Designing an antibody Fv against the chloroplast ATP synthase delta subunit

The target is the chloroplastic ATP synthase subunit delta of Cyanidium caldarium: MILLLTNSKIIYPYSEALFSIAKDQEKFEVIKNDMELFVTFTKNLNGFKKFLETPLINKNKKIKVVKDVFSKILNSTTLNFISILINKNRIMFVSNISEKYNQLVLKDKSVKLVKIACARQLSEKQAQALSEVLKHKFKCLSVKLIFNIEPELIAGFKIFIESQVIDVSLQGELKEFEWYLTK

The starting Fv, numbered sequentially along each chain, is: VH: EVQLVESGGGVVQPGGSLRLSCVASGFSSSYGGINWVRQAPGKGLEWVAFVSSFSDLIYYAESVRGRFTISRDDSKNTVFLQMDSLRPEDTAIYYCAKIYPSLNGDDISYYPDHWGQGTLVTVSS VL: QSALTQPASVSGSPGQSITISCTGTSSDIGDSFSISWYRQHPGEAPKAIIFDGSKRPSGISNRFSGSKFGNTASLTISGLQAEDEADYYCAATEFFDESLFGGGTKVTVL

The two are predicted to dock like this:
């Protein structure tokens, strides 16, 4: 029961907060690599682990040391998050939080919502081919396509994925895309 | 900016069923927890149910446990509240409210920070 | 039943400061870090004005301040204005679940 309370009250809330910030900043892989690097230091350097976990050392001192060592190595978002874990006496859970963060990222990658603005309606065959190309490009299990017809487009379509816009309205880009669809 | 739109409210007899929908829109609207919170006419706010991202955690208020079912379809950015065995005391405006876990400088932060406009459910005999 | 207790109403004149209390048990408020305040104008959805006890969302006037002492959270509105006339709710949230709302306080600007 202690493990279940720790998971629901510490590991999951902190992991979801890190996931949310990483998604908003589009930094899933950067933060994943940063967290794994930091966790590796805590596992391989027993003195560093003990330093972080002891209640006998002022947490501001711990934060200063971590920032001094890692400010040029870790992304600032990751470093701030680790500083919060130290400040709240949660740093002993950093490995579990990193693992849960990775699970949340994998779940997010399983489904991608993709908005498509088209000059005219795509056929079912064209839509399915586009879905398969996008699944491969974004390394996800499924893609949900939402189509809007925008007659103002001369030809082609625009693809909206979270904060990105991919414009395939030029003839040359259409030919590259058609090559993807036919092979 | 996240926007939430509830739908599916209406008038129903006691013992009946309704299914509410909450559609989230705006960039980055596909994650985070969603609450249902209701407000009976002339009364205060009452939490009803919660579902986390990817449905990993689901909780219900005791007053609706066993009668209401919350679910989400992350691919459509939609959360549902299936309400069965409805009673007159379930009459309320039902709001969906999004929890966005973030950092506040000192700790993590989560609270219902975006609310929909609500949908009215009336259960009358 | 562990409802948060708020006064039913509070009134003040324009320019005055008013304070709304929100009292619970130690398990409701004492060590909770998820104390929030919501303002609801008639016919509108609630809007968050204070989160994490004392912090303001972007766009919320610094006339609104929050504090917590023991099992009591407080919302202070300084420089009271006509648009502050609304219902105000405190809430305690333990992580993702079990948001506990106060009964609401009607603020009247005289």
């Amino acid at each position: 029961m202690i493990l279940l309370l720790t998971n629901s009250k510490i590991i999951y809330p902190y992991s979801e907060a890190l996931f949310s910030i990483a998604k908003d900043q589009e930094k899933f892989e950067v933060i994943k690599n940063d967290m794994e690097l930091f966790v590796t230091f805590t596992k391989n350097l027993n003195g560093f682990k003990k330093f972080l976990e002891t209640p006998l050392i002022n947490k501001n001192k711990k934060i200063k040391v971590v920032k001094d060592v890692f400010s040029k190595i870790l992304n600032s978002t990751t470093l701030n998050f680790i500083s919060i874990l130290i400040n709240k006496n949660r740093i002993m859970f950093v490995s579990n939080i990193s693992e849960k963060y990775n699970q949340l990222v994998l779940k997010d990658k399983s489904v991608k919502l993709v908005k498509i603005a088209c000059a005219r309606q795509l056929s079912e065959k064209q839509a399915q081919a586009l879905s398969e190309v996008l699944k491969h490009k974004f390394k996800c299990l499924s893609v949900k396509l939402i189509f809007n017809i925008e007659p103002e487009l001369i030809a082609g379509f625009k693809i909206f994925i979270e904060s990105q816009v991919i414009d395939v309205s030029l003839q040359g880009e259409l030919k590259e895309f058609e090559w993807y669809l036919t092979k | 900016e996240v926007q939430l739109v509830e739908s599916g409210g209406g008038v129903v007899q006691p013992g009946g069923s309704l299914r509410l929908s909450c559609v989230a829109s705006g960039f980055s609207s596909s994650y985070g927890g969603i609450n249902w919170v209701r407000q009976a006419p002339g009364k205060g706010l009452e939490w009803v149910a919660f579902v986390s991202s990817f449905s990993d955690l689901i909780y219900y208020a005791e007053s609706v446990r066993g009668r209401f079912t919350i679910s989400r379809d992350d691919s459509k950015n939609t959360v549902f509240l299936q309400m069965d065995s409805l009673r007159p005391e379930d009459t309320a405006i039902y709001y969906c409210a999004k929890i966005y876990p973030s950092l506040n400088g000192d700790d993590i932060s989560y609270y219902p920070d975006h609310w929909g406009q609500g949908t009215l459910v009336t259960v009358s005999s | 039943q562990s409802a948060l207790t708020q006064p039913a109403s509070v009134s003040g004149s324009p320019g005055q400061s008013i304070t709304i209390s929100c009292t619970g048990t130690s398990s409701d408020i004492g060590d909770s870090f998820s104390i929030s305040w919501y303002r609801q104008h008639p016919g509108e959805a609630p809007k968050a004005i204070i989160f994490d006890g004392s912090k303001r969302p972007s766009g919320i006037s610094n006339r609104f301040s929050g504090s917590k002492f023991g099992n009591t959270a407080s919302l202070t509105i300084s420089g009271l204005q006509a648009e502050d006339e609304a219902d105000y709710y405190c809430a305690a949230t333990e992580f993702f679940d079990e948001s506990l709302f106060g009964g609401g306080t009607k603020v009247t600007v005289l």

All structures and binding outcomes here come from computed predictions, not measurements.

1. What do VH S102P, D107T and Y110R do to the starting design, our first reference? Predicted affinity is lower. VH Asp107 had a hydrogen bond to target Tyr14 and a salt bridge to Lys88; threonine rests against target Asn80 instead. The other edits remove only faint contacts, so the lost polar pairing is a plausible cause, though the binder also shifts.

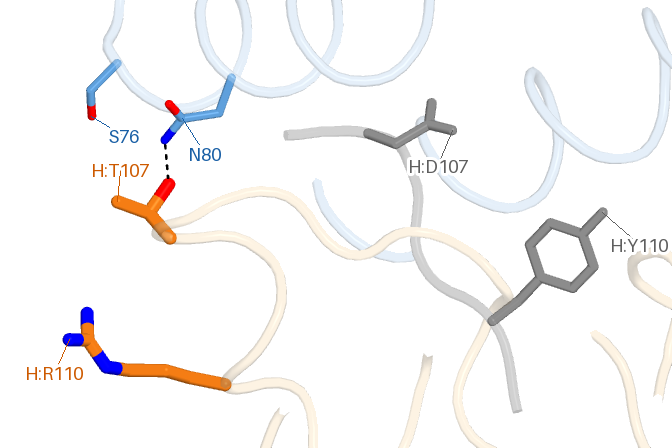
VH D107T and Y110R near target Ser76 and Asn80, with the old binder overlaid on the new pose, old side chains gray, new ones orange and target residues blue. Each close-up shows one of several predicted models, with close polar atoms joined by dashes; a bond that most other predictions lack is treated as absent in the text.

2. How does a mutant with VH S28L, Y31D and S52L fare? It ranks lower. VH Ser28 and Tyr31 both lose hydrogen bonds to target Asp24, and VH Asp31 only grazes target Phe19 and Lys23. An acid may be unwelcome so near target Asp24. VH Leu52 reaches target Glu16, but the binder moves and VH Asp56 loses its salt bridge to target Lys100.

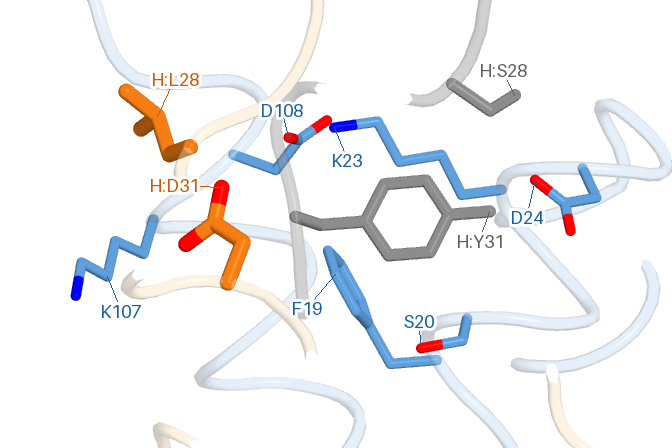
VH Y31D and S28L beside target Phe19, Ser20, Lys23 and Asp24.

3. What follows from VH Y31S, D56N and Y110G? The ranking is essentially unchanged, and the reference stays. VH Ser31 still hydrogen-bonds to target Asp24 without a ring. VH Asn56 trades salt bridges with target Lys100 and Lys107 for a hydrogen bond to Glu16. New polar contacts in a shifted pose may offset the losses.

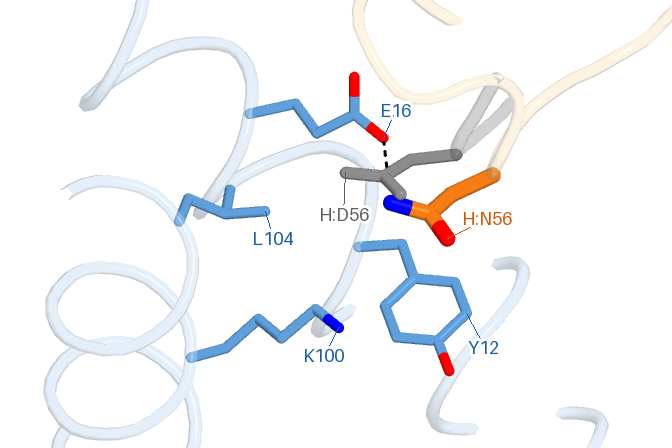
VH D56N among target Tyr12, Glu16, Lys100 and Leu104, with the old binder overlaid on the new pose.

4. What happens with VH S52K and P101Q? Predicted affinity is far lower. No reliable arrangement of the complex emerges, so new contacts cannot be read. VH Pro101 lay against target Glu16 and Ala17, while VH Ser52 had no stable contact. Losing proline's rigidity or fitting in a long lysine could each be responsible.

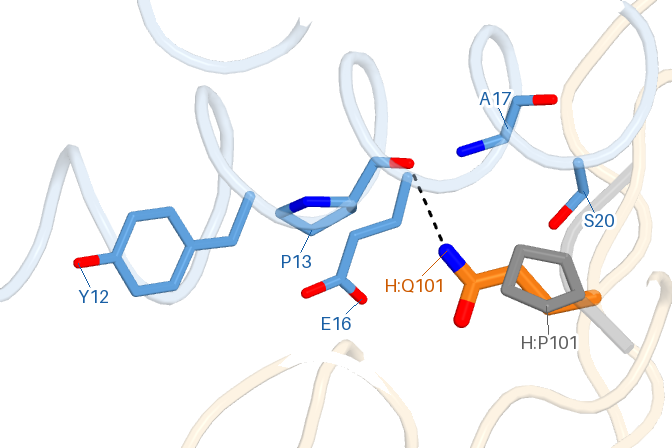
VH P101Q near target Tyr12, Pro13, Glu16, Ala17 and Ser20.

5. Where do VH F54N, Y100F and I108L leave the design? It ranks much lower, with no dependable placement on the target. In the reference, VH Phe54 nestles among target Phe19, Leu104, Lys107 and Asp108, a largely nonpolar contact that asparagine would probably fill poorly. The other edits remove the VH Tyr100 hydroxyl, partner to target Asp24, and reshape the side chain over target Pro13, Tyr14 and Ala17.

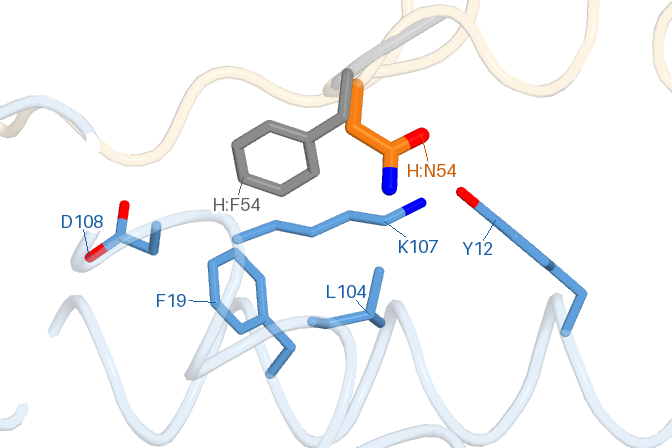
VH F54N near target Phe19, Leu104, Lys107 and Asp108, with the mutant overlaid on the earlier pose.

6. What about VH F54R with D56I? Predicted affinity is much lower, and the binding geometry is again uncertain. Arginine would put a positive charge near target Lys107 where a ring sat, and isoleucine cannot form salt bridges with target Lys100 and Lys107. Both changes seem ill suited to this patch.

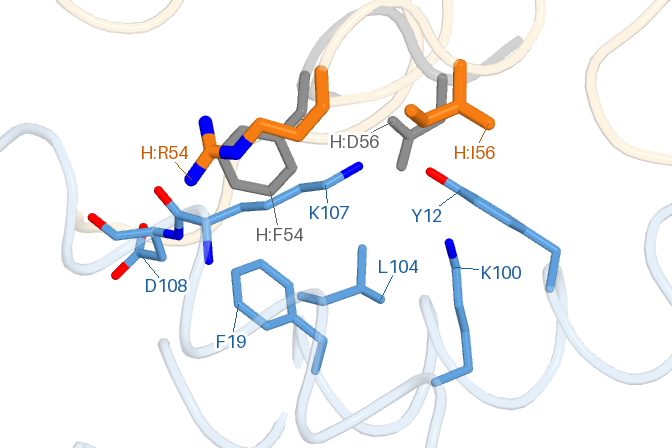
VH F54R and D56I near target Phe19, Lys100, Leu104 and Lys107, with the mutant overlaid on the earlier pose.

7. How do VH G32Y, VH D56E and VL F96W compare with the reference? The mutant ranks higher and becomes the new reference. Where glycine made no lasting contact, VH Tyr32 lies against target Ser20 and hydrogen-bonds to Asp24, a partner VH Tyr100 gives up as the binder resettles. VH Glu56 keeps both salt bridges, and VL Trp96 still covers target Pro13 and Glu16. The added tyrosine is a likely contributor, but is not tested alone.

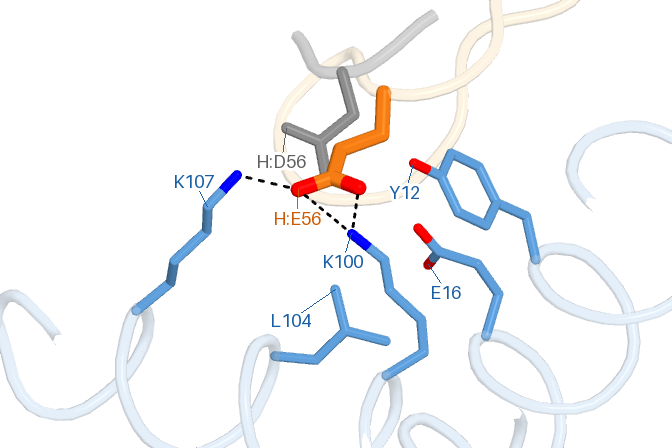
VH D56E among target Tyr12, Glu16, Lys100, Leu104 and Lys107.

8. What comes of VH E56D and P101H? Predicted affinity holds about level, so neither edit is kept. Either acid at VH 56 reaches target Lys100 and Lys107, suggesting that length matters little. VH His101 retains proline's contacts with target Ala17, Ser20 and Ile21 and adds a hydrogen bond to Ser20, while VH Tyr31 and Tyr32 lose contact with that serine. Proline is evidently not the only option.

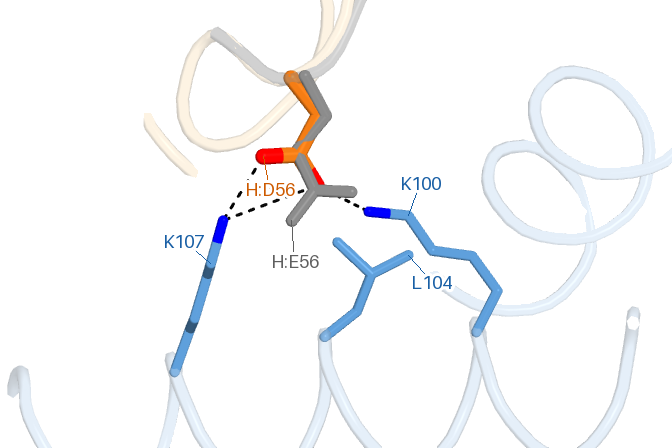
VH E56D beside target Lys100, Leu104 and Lys107, with the old binder overlaid on the new pose.

9. What is the effect of VH S53V and L57Q? Predicted affinity is higher, and both edits carry forward. VH Val53 hydrogen-bonds to target Glu16 through its backbone and presses against Glu16 and Phe19, perhaps fitting more snugly than serine. VH Gln57 keeps leucine's contact with target Tyr12 but leaves Ser8 and Pro13. Elsewhere, the VH Leu103 backbone gains a hydrogen bond to target Asn80.

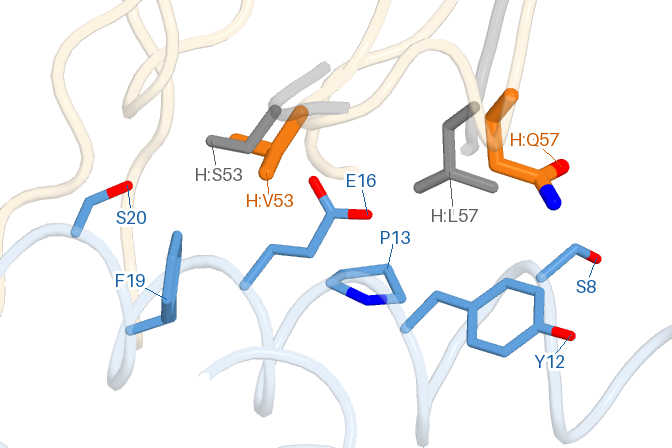
VH S53V and L57Q near target Ser8, Tyr12, Pro13, Glu16, Phe19 and Ser20.

10. How does the design respond to VH Y32L and VL D97R? It ranks far lower. VH Leu32 touches target Glu16, abandoning tyrosine's contact with Ser20 and hydrogen bond to Asp24. VL Asp97 had a salt bridge with target Lys9, and arginine sets a like charge there instead. Repulsion and the lost hydrogen bond may both count.

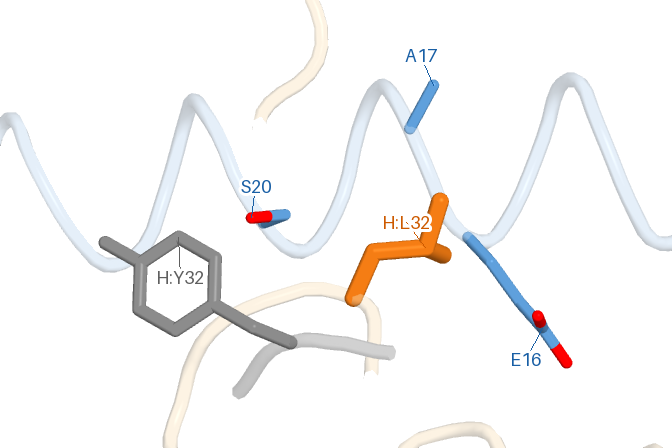
VH Y32L near target Glu16, Ala17 and Ser20, with the old binder overlaid on the new pose.

11. What do VH D106H and VL T93R bring? The ranking hardly moves, and the reference stands. VH 106 hydrogen-bonds to target Asn87 through its backbone, which histidine supplies as readily as aspartate. Neither side chain at VL 93 makes a consistent target contact, which may explain the tolerance.

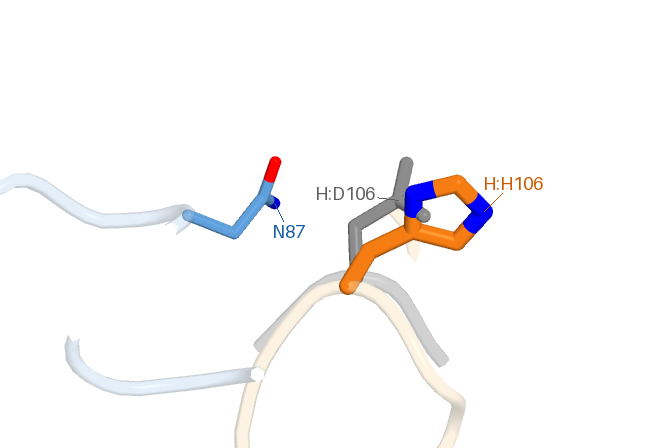
VH D106H beside target Asn87.

12. Where does a mutant with VH V53M, VH E56S and VL F95W rank? Far lower than the reference. VH Met53 still meets target Glu16 and Phe19 but lacks the backbone hydrogen bond. VH Ser56 exchanges its predecessor's salt bridges for a hydrogen bond to target Glu16, and VL Trp95 leaves target Lys9 for Arg90. Since a similar exchange at VH 56 was tolerated in mutant 3, the lost charge may not explain the whole drop.

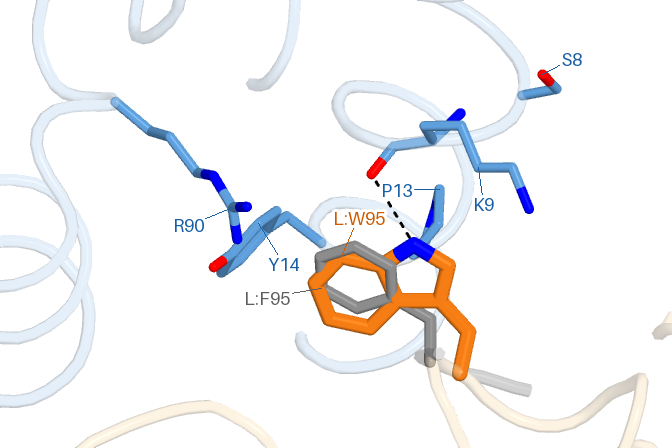
VL F95W among target Ser8, Lys9, Pro13, Tyr14 and Arg90.

13. What results from VH Y32N and S52N? Predicted affinity is lower. VH Asn32 loses tyrosine's hold on target Ser20 and Asp24. VH Asn52 gains a hydrogen bond to target Glu16, and VH Tyr100 regains one to target Asp24, apparently without making up the difference. Together with mutant 10, this suggests that tyrosine's reach and hydroxyl suit VH 32.

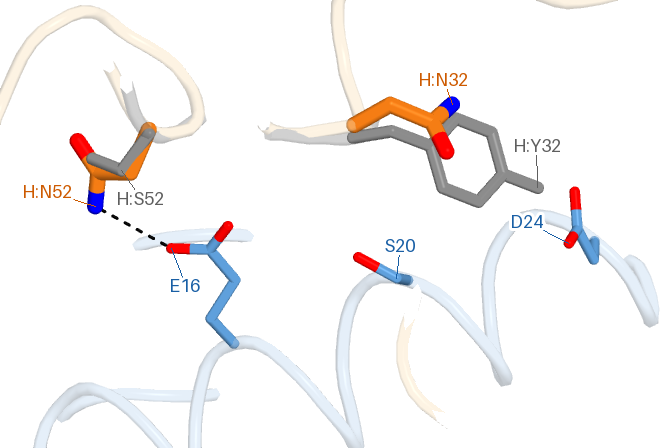
VH Y32N and S52N near target Glu16, Ser20 and Asp24.

14. What do VH Y31G and I34M change? This mutant ranks higher and takes over as the reference. VH Gly31 gives up tyrosine's contacts with target Phe19, Lys23, Phe28 and Asp108 but keeps the backbone hydrogen bond to Ser20. VH Ser30 now hydrogen-bonds to target Lys23 and Asp108, possibly because the ring is out of its way. VH 34 has no stable target contact before or after, so any effect there would be indirect.

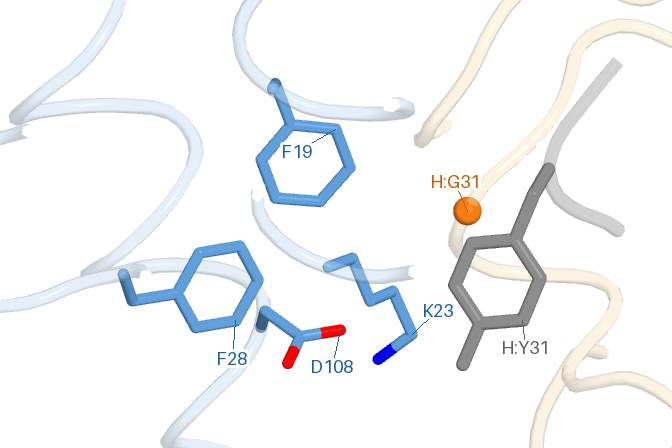
VH Y31G beside target Phe19, Lys23, Phe28 and Asp108.

15. How do VH F54S and D107T turn out? Predicted affinity is lower, so both are dropped. VH Ser54 hydrogen-bonds to target Glu16 but vacates the patch around Phe19 and Leu104. VH Thr107 merely brushes target Ile84 and Lys88, losing aspartate's hydrogen bond to Tyr14 and salt bridge to Arg90. Both losses echo earlier mutants, though their shares cannot be separated.

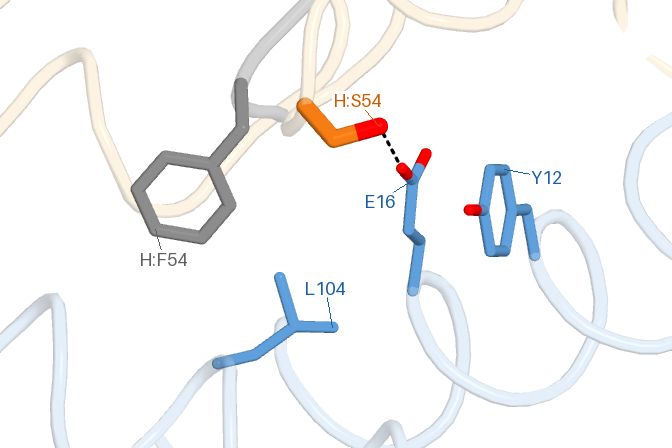
VH F54S near target Tyr12, Glu16 and Leu104, with the old binder overlaid on the new pose.

Mutant 14 is the best overall, with a confidently modelled interface and far higher predicted affinity than the start. It carries VH Y31G, G32Y, I34M, S53V, D56E and L57Q, plus VL F96W: VH: EVQLVESGGGVVQPGGSLRLSCVASGFSSSGYGMNWVRQAPGKGLEWVAFVSVFSEQIYYAESVRGRFTISRDDSKNTVFLQMDSLRPEDTAIYYCAKIYPSLNGDDISYYPDHWGQGTLVTVSS VL: QSALTQPASVSGSPGQSITISCTGTSSDIGDSFSISWYRQHPGEAPKAIIFDGSKRPSGISNRFSGSKFGNTASLTISGLQAEDEADYYCAATEFWDESLFGGGTKVTVL

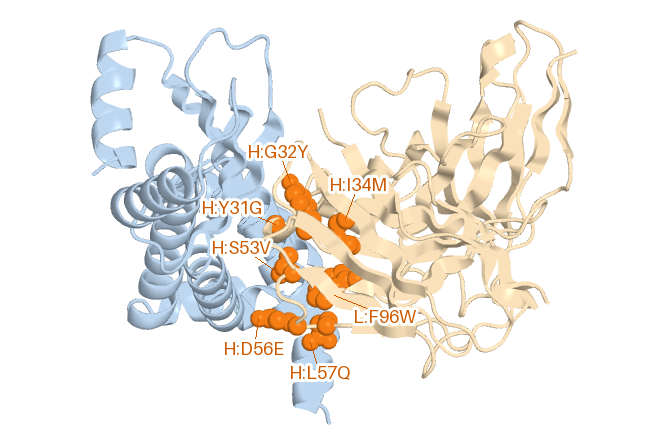
The final complex, with the target pale blue, the binder pale orange and side chains that differ from the start as orange spheres.

What does this target want from a binder? Edits always came in groups, so preferences at single positions are inferences. The predictions favor covering the target helix from Lys9 to Asp24 with nonpolar and aromatic side chains: VH Val53 against Phe19, VH Pro101 and Ile108 over Ala17, VH Leu103 on Ile21, and VL Phe95 and Trp96 around Pro13. They favor phenylalanine at VH 54 between target Phe19 and Leu104, and tyrosine at VH 32 reaching target Asp24, with glycine at VH 31 and VH Ser30 bonding to target Lys23 and Asp108.

The target's basic residues are best met by acids: VL Glu94 and Asp97 at Lys9, VH Asp107 near Lys88 and Arg90, and either acid at VH 56 for Lys100 and Lys107, though asparagine was tolerated there in one combination. The predictions argue against polar or charged replacements for VH Phe54, leucine or asparagine in place of VH Tyr32, threonine at VH 107, larger side chains at VH 52 and a positive charge facing target Lys9.